Side-chain substitutions in a minibinder against the DVL-1 DIX domain

The starting design was a 94-residue minibinder that laid its fourth helix across the strands of its target, the DIX domain of human segment polarity protein dishevelled homolog DVL-1. Nothing was assayed, and all structures and effects on binding were a model's predictions.

Target sequence: MAETKIIYHMDEEETPYLVKLPVAPERVTLADFKNVLSNRPVHAYKFFFKSMDQDFGVVKEEIFDDNAKLPCFNGRVVSWLVLAE

Starting design: SQRRRNRDALRLFELLLERELPDPRFRRRLFRAFERALERVEREGVAYYDAMGPLEDIANEVPEAKEKVRDIILLAVAVAENGGDDPNDFRVRR

On helix 4 of the binder, Glu67 and Asp71 formed salt bridges with target Lys5 and Lys20, and Glu81 paired with target Lys50. Between these charges, Leu74, Leu75, Ala78 and Val79 covered a patch around target Ile7, Pro16 and Leu18. Tyr49 on helix 3 leaned on target Arg76, and Asn82 in a loop met target Trp80.

Each mutant was made from, and compared with, the best design so far, called the reference. Residues are the binder's unless marked as the target's.

1. D85K left predicted binding about the same and was not kept. Asp85, in a loop, had no steady partner, whereas lysine formed a salt bridge with target Glu14 as the pose shifted. Ion pairs on loops may barely repay their cost in lost hydration and mobility.

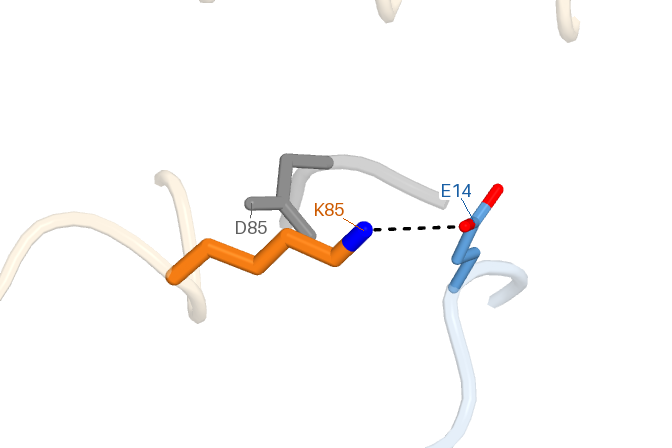
D85K beside target Glu14, with the old side chain in gray, the new one in orange and target residues in blue. Each close-up shows one of several predicted models, with close polar atoms joined by dashes; the text counts only contacts that most of the models share.

2. F90K made little difference in silico, and the reference stayed. Phe90 had no lasting contact, while lysine lay against target Phe56 and made a backbone hydrogen bond with target Lys60. The shifted pose separated Leu75 from target Leu18, perhaps offsetting these additions.

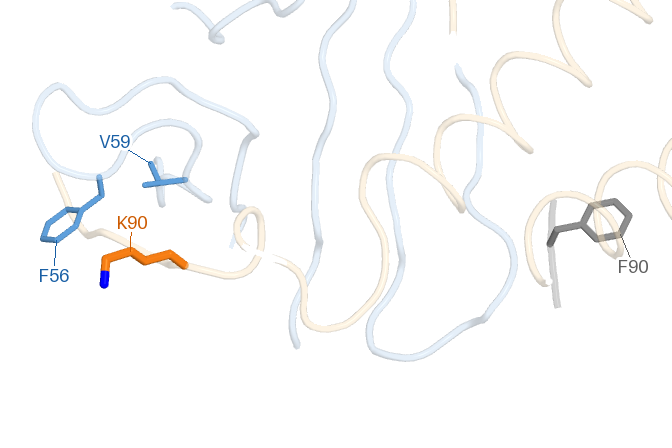
F90K with target Phe56 and Val59.

3. D71W was a large predicted loss and was dropped. Asp71 had bridged target Lys5 and Lys20 and rested on target Leu18, but the mutant could not be placed with confidence. A bulky, neutral ring probably suited this basic site much less than a small carboxylate.

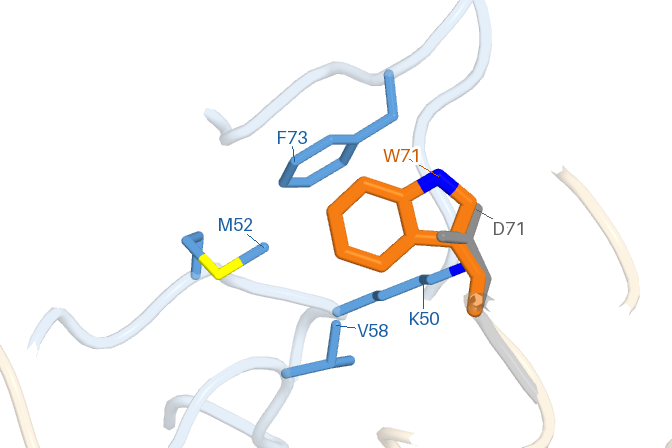
D71W with target Lys50, Met52, Val58 and Phe73.

4. Y49S/L75W/R93M was far less likely to bind, by the model, and was discarded. Tyr49 had touched target Arg76, Leu75 had covered target Pro16, Tyr17 and Leu18, and Arg93 had no steady partner. No reliable pose emerged. Crowding by tryptophan or removal of the tyrosine ring could have contributed, but the substitutions were not separated.

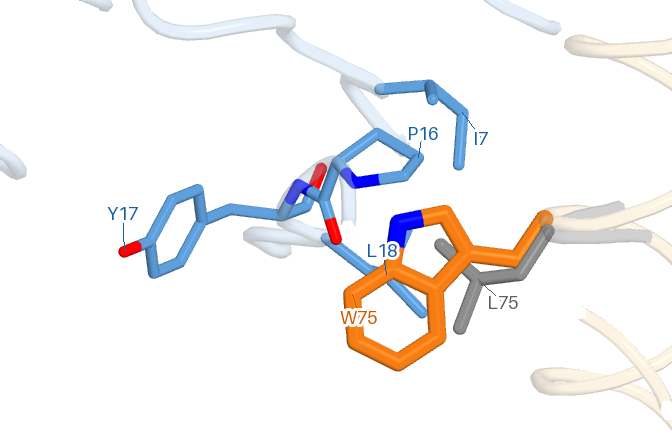
L75W with target Ile7, Pro16, Tyr17 and Leu18.

5. L75W/N82I/D85N was a much poorer predicted binder and was also discarded. It enlarged Leu75, removed the amide beside target Trp80 and neutralized the unengaged Asp85, leaving the binding mode uncertain. Sharing L75W with the previous mutant cast suspicion on bulk at that position, without isolating it.

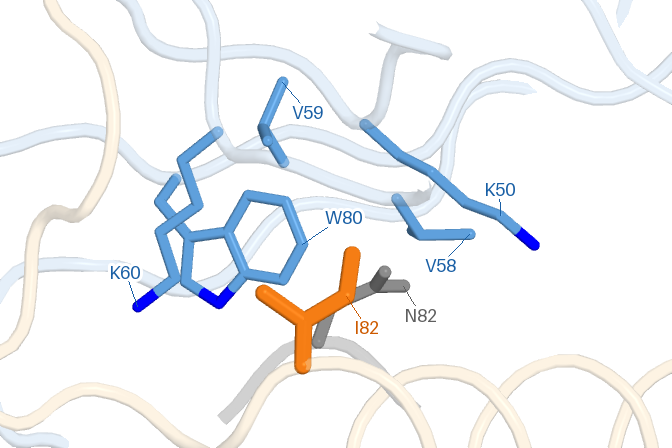
N82I with target Lys50, Val58, Val59, Lys60 and Trp80.

6. G84H gave a slight predicted gain and became the reference. Neither glycine nor histidine held a steady contact from this loop position, so direct contacts did not explain the result. The pose shifted, possibly because replacing glycine restricted the loop's conformations.

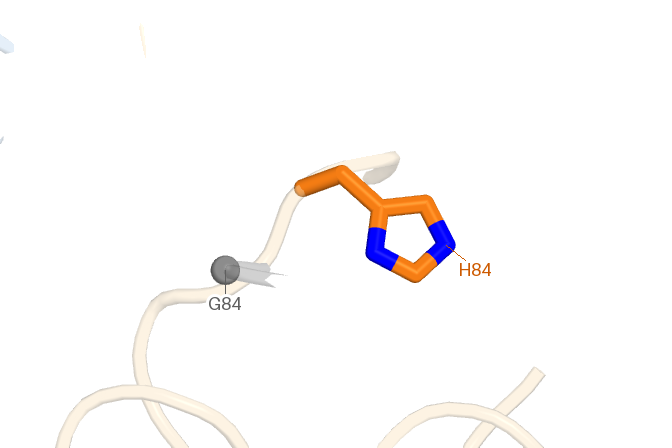
G84H, with no target residue near enough to be drawn.

7. D71W/D89V/R93L greatly underperformed in silico and was rejected. In the reference, Asp89 made a backbone hydrogen bond with target Lys60, Arg93 paired with target Glu61, and Asp71 held its lysine partners. The mutant had no trustworthy pose. D71W had been very damaging alone and may have sufficed here.

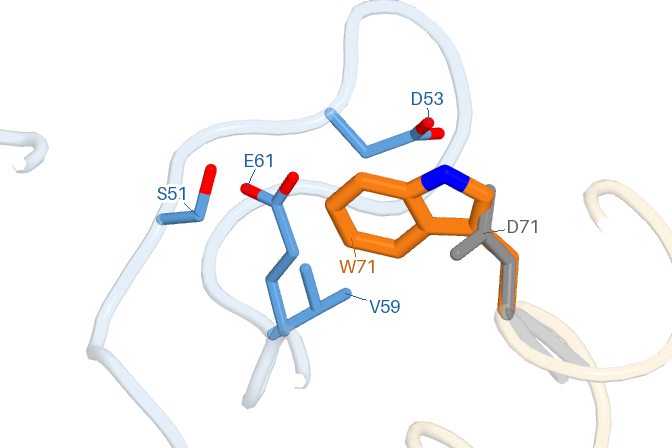
D71W with target Ser51, Asp53, Val59 and Glu61.

8. V79S was expected to be a stronger binder and was carried forward. Val79 on helix 4 had touched target Pro16, whereas serine had no steady contact. The binder repositioned, bringing Leu12 onto target Pro16 and Leu15 onto target Glu14 and Thr15, although Tyr49 left target Arg76 and Asp71 lost its bridge to target Lys5. The smaller side chain may have allowed a better overall fit.

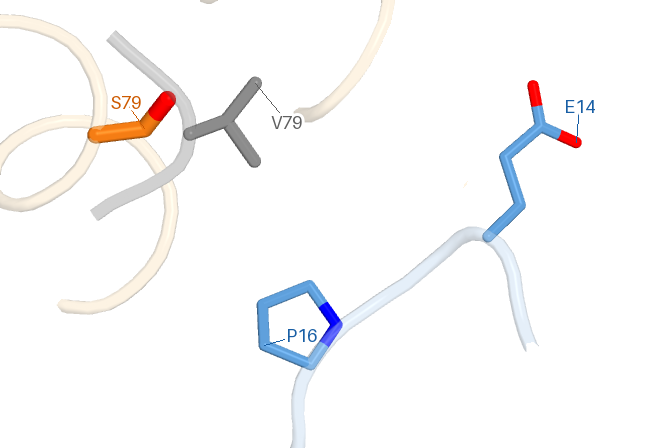
V79S with target Glu14 and Pro16.

9. P87F was neither a clear predicted gain nor a loss, and was not kept. Pro87 had only grazed target Val58, while phenylalanine reached from the loop across target Lys50, Val58, Val59, Lys60 and Trp80. Meanwhile Leu74 came away from target Lys5 and Ile7, suggesting that packing gained in one place was paid for in another.

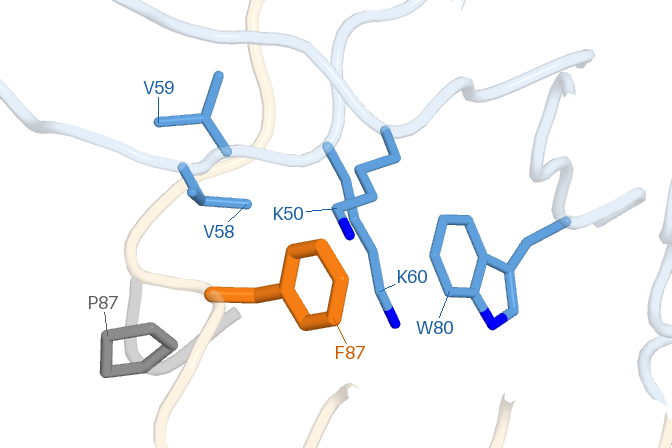
P87F with target Lys50, Val58, Val59, Lys60 and Trp80.

10. L74D was expected to be a far weaker binder, so the reference stood. Leu74 on helix 4 had nestled against target Lys5, Ile7 and Leu18. Aspartate instead formed salt bridges with target Lys5 and Arg76, and the altered pose drew Leu15 and Leu16 off target Thr15. In this sequence, the new ion pairs apparently did not make up for the lost packing.

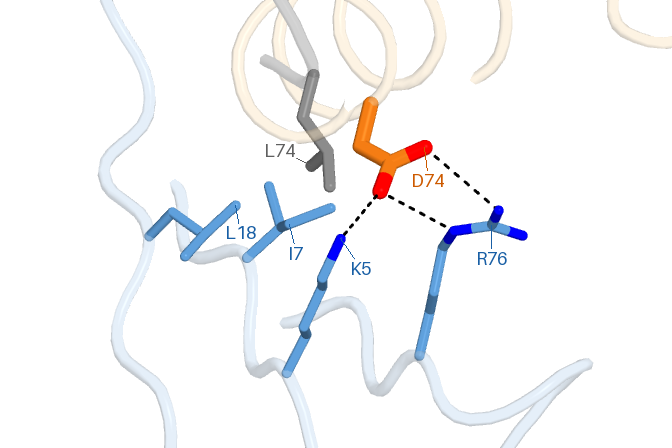
L74D with target Lys5, Ile7, Leu18 and Arg76.

11. H84Q was about as likely to bind, by the model, and histidine stayed. Neither side chain steadily engaged the target, although Leu74 lost its contact with target Ile7. The loop seemed to accept either polar residue.

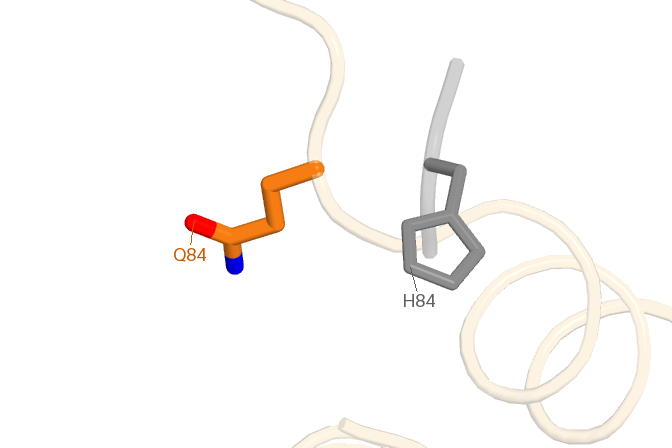
H84Q, with no target residue within drawing distance.

12. D8R/R70E/L74D far outperformed the reference in silico and replaced it. Asp8 on helix 1 and Arg70 on helix 4 had lacked steady contacts; now Arg8 lay against target Glu14, and Glu70 brushed target Lys5. Asp74 again bridged target Lys5 and Arg76, but this time kept the contact that leucine had made with target Ile7. Since L74D alone was a large predicted loss, one or both accompanying substitutions made the difference. Plausibly, the charge reversals matched the binder to the target's acidic loop and basic strands.

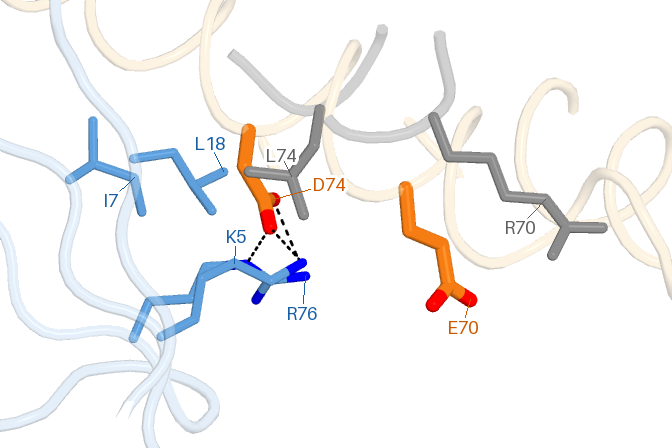
R70E/L74D with target Lys5, Ile7, Leu18 and Arg76.

13. E81R brought a large predicted loss and was rejected. Glu81, at the end of helix 4, had formed a salt bridge with target Lys50, and arginine put a positive charge beside that same lysine. Repulsion probably outweighed the new contacts of His84 with target Lys60 and Trp80.

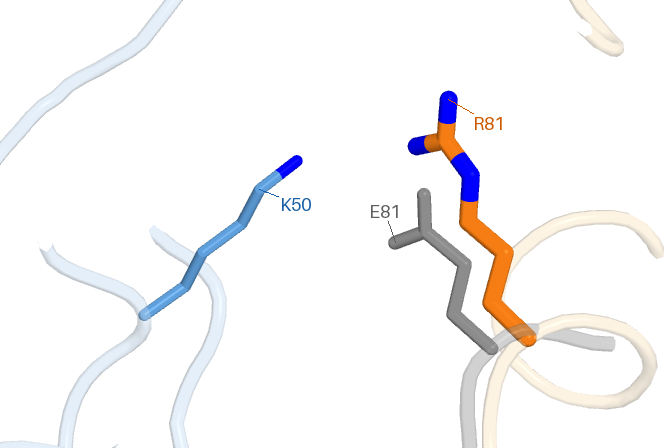
E81R with target Lys50.

14. H84P was a poorer predicted binder and was dropped. His84 by now touched target Glu12, and proline extended that contact to target Glu13 and Glu14. However, Asn82 lost its hydrogen bonds to target His9 and Trp80, as did Tyr49 to target Arg76. Proline's constrained backbone may have pulled the nearby asparagine out of alignment.

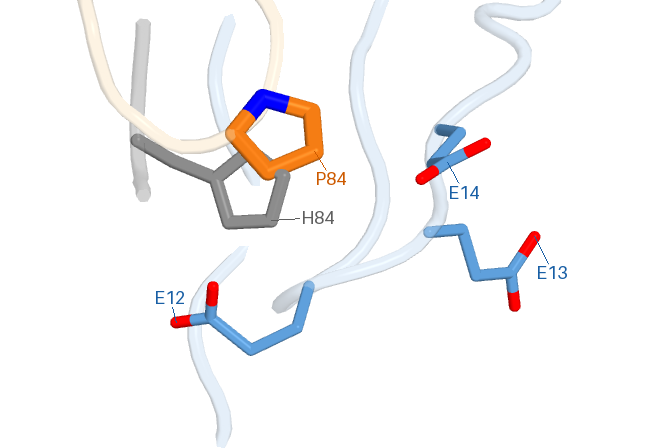
H84P with target Glu12, Glu13 and Glu14.

15. N82D was much less likely to bind, by the model, and asparagine was retained. Aspartate exchanged the hydrogen bonds with target His9 and Trp80 for a salt bridge with target Lys50, while Asp71 lost its bridge to target Lys5. An amide can both donate and accept hydrogen bonds, which probably suited this site better than a carboxylate of similar size.

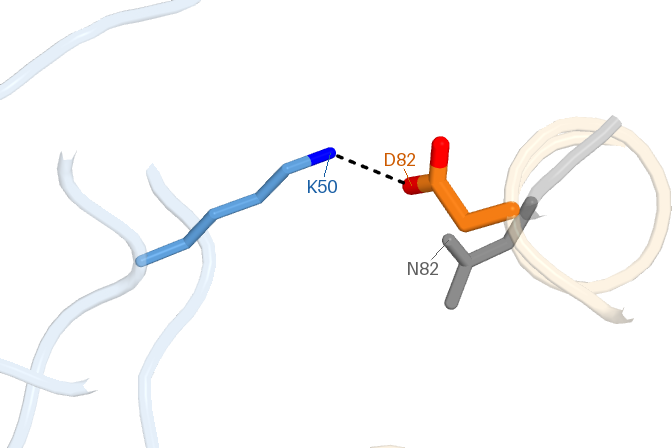
N82D with target Lys50.

16. E70T underperformed in silico and was not adopted. Both side chains only skimmed target Lys5, so direct contact explained little. Elsewhere, Asp74 slipped off target Ile7 and Tyr49 lost its hydrogen bond to target Arg76. Glutamate may have helped through longer-range attraction to this basic patch.

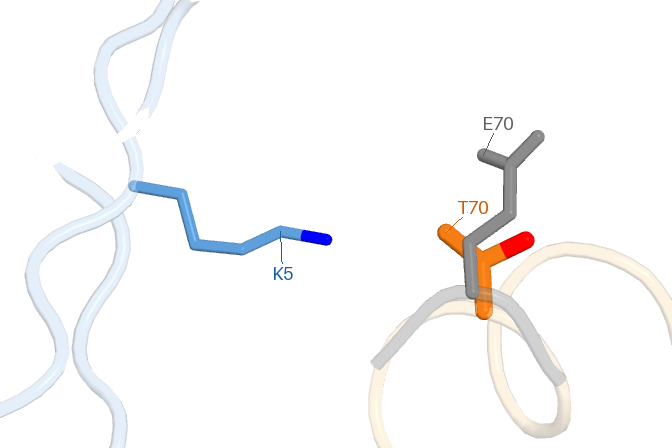
E70T with target Lys5.

17. A78N was expected to be a much weaker binder and was discarded. Like alanine, asparagine sat on helix 4 against target Ile7, but Tyr49 parted from target Arg76. A larger, polar group was probably costly to bury against the isoleucine.

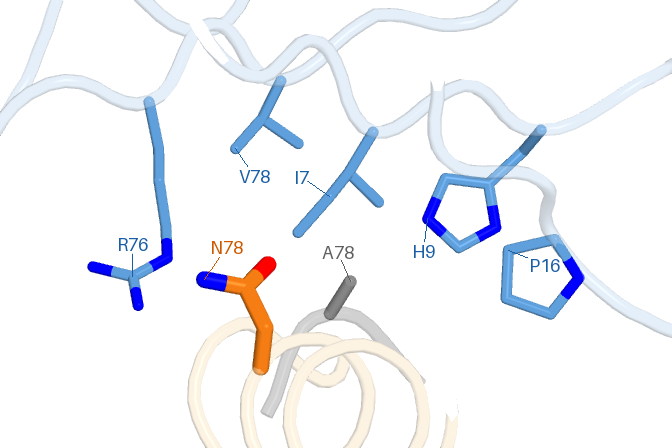
A78N with target Ile7, His9, Pro16, Arg76 and Val78.

The best design overall was mutant 12, which carried D8R/R70E/L74D/V79S/G84H relative to the start. It was a far better predicted binder than the starting design, with a confidently modelled interface.

Final design: SQRRRNRRALRLFELLLERELPDPRFRRRLFRAFERALERVEREGVAYYDAMGPLEDIANEVPEAKEKVEDIIDLAVASAENGHDDPNDFRVRR

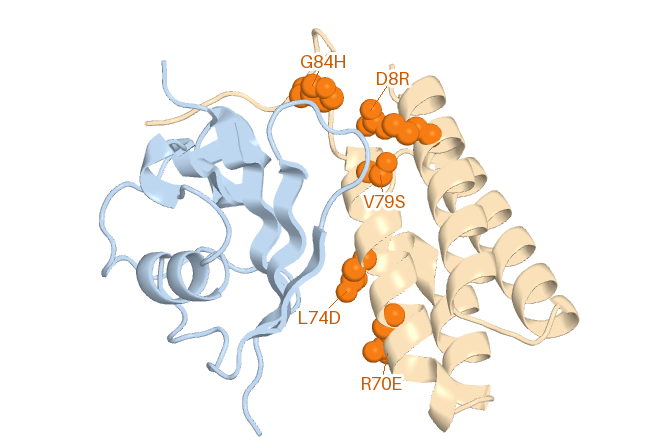
The final complex, with the target in pale blue, the binder in pale orange and side chains that differ from the start as orange spheres.

Against this target, the predictions favored an acidic helix 4, with Glu67, Glu70, Asp71 and Asp74 facing the patch of target Lys5, Lys20 and Arg76, and Glu81 facing target Lys50. Asp74 was favored only in the company of Arg8 and Glu70. The preferred helix also had leucine at 75 over target Pro16 to Leu18, a small nonpolar Ala78 against target Ile7, and serine at 79. Around it, Asn82 offered an amide to target His9 and Trp80, and Tyr49 hydrogen-bonded to target Arg76. The binder's tail completed the interface, with Phe90 on target Trp80 and the backbones of Arg91 and Arg93 paired with the strand carrying target Lys60.

The predictions argued against a bulky neutral residue at 71, a larger polar one at 78, positive charge at 81, a carboxylate at 82, proline at 84 and, less certainly, tryptophan at 75. Extra loop contacts alone brought no predicted gain, whereas the best design combined matched charges with compact side chains at the center of the interface.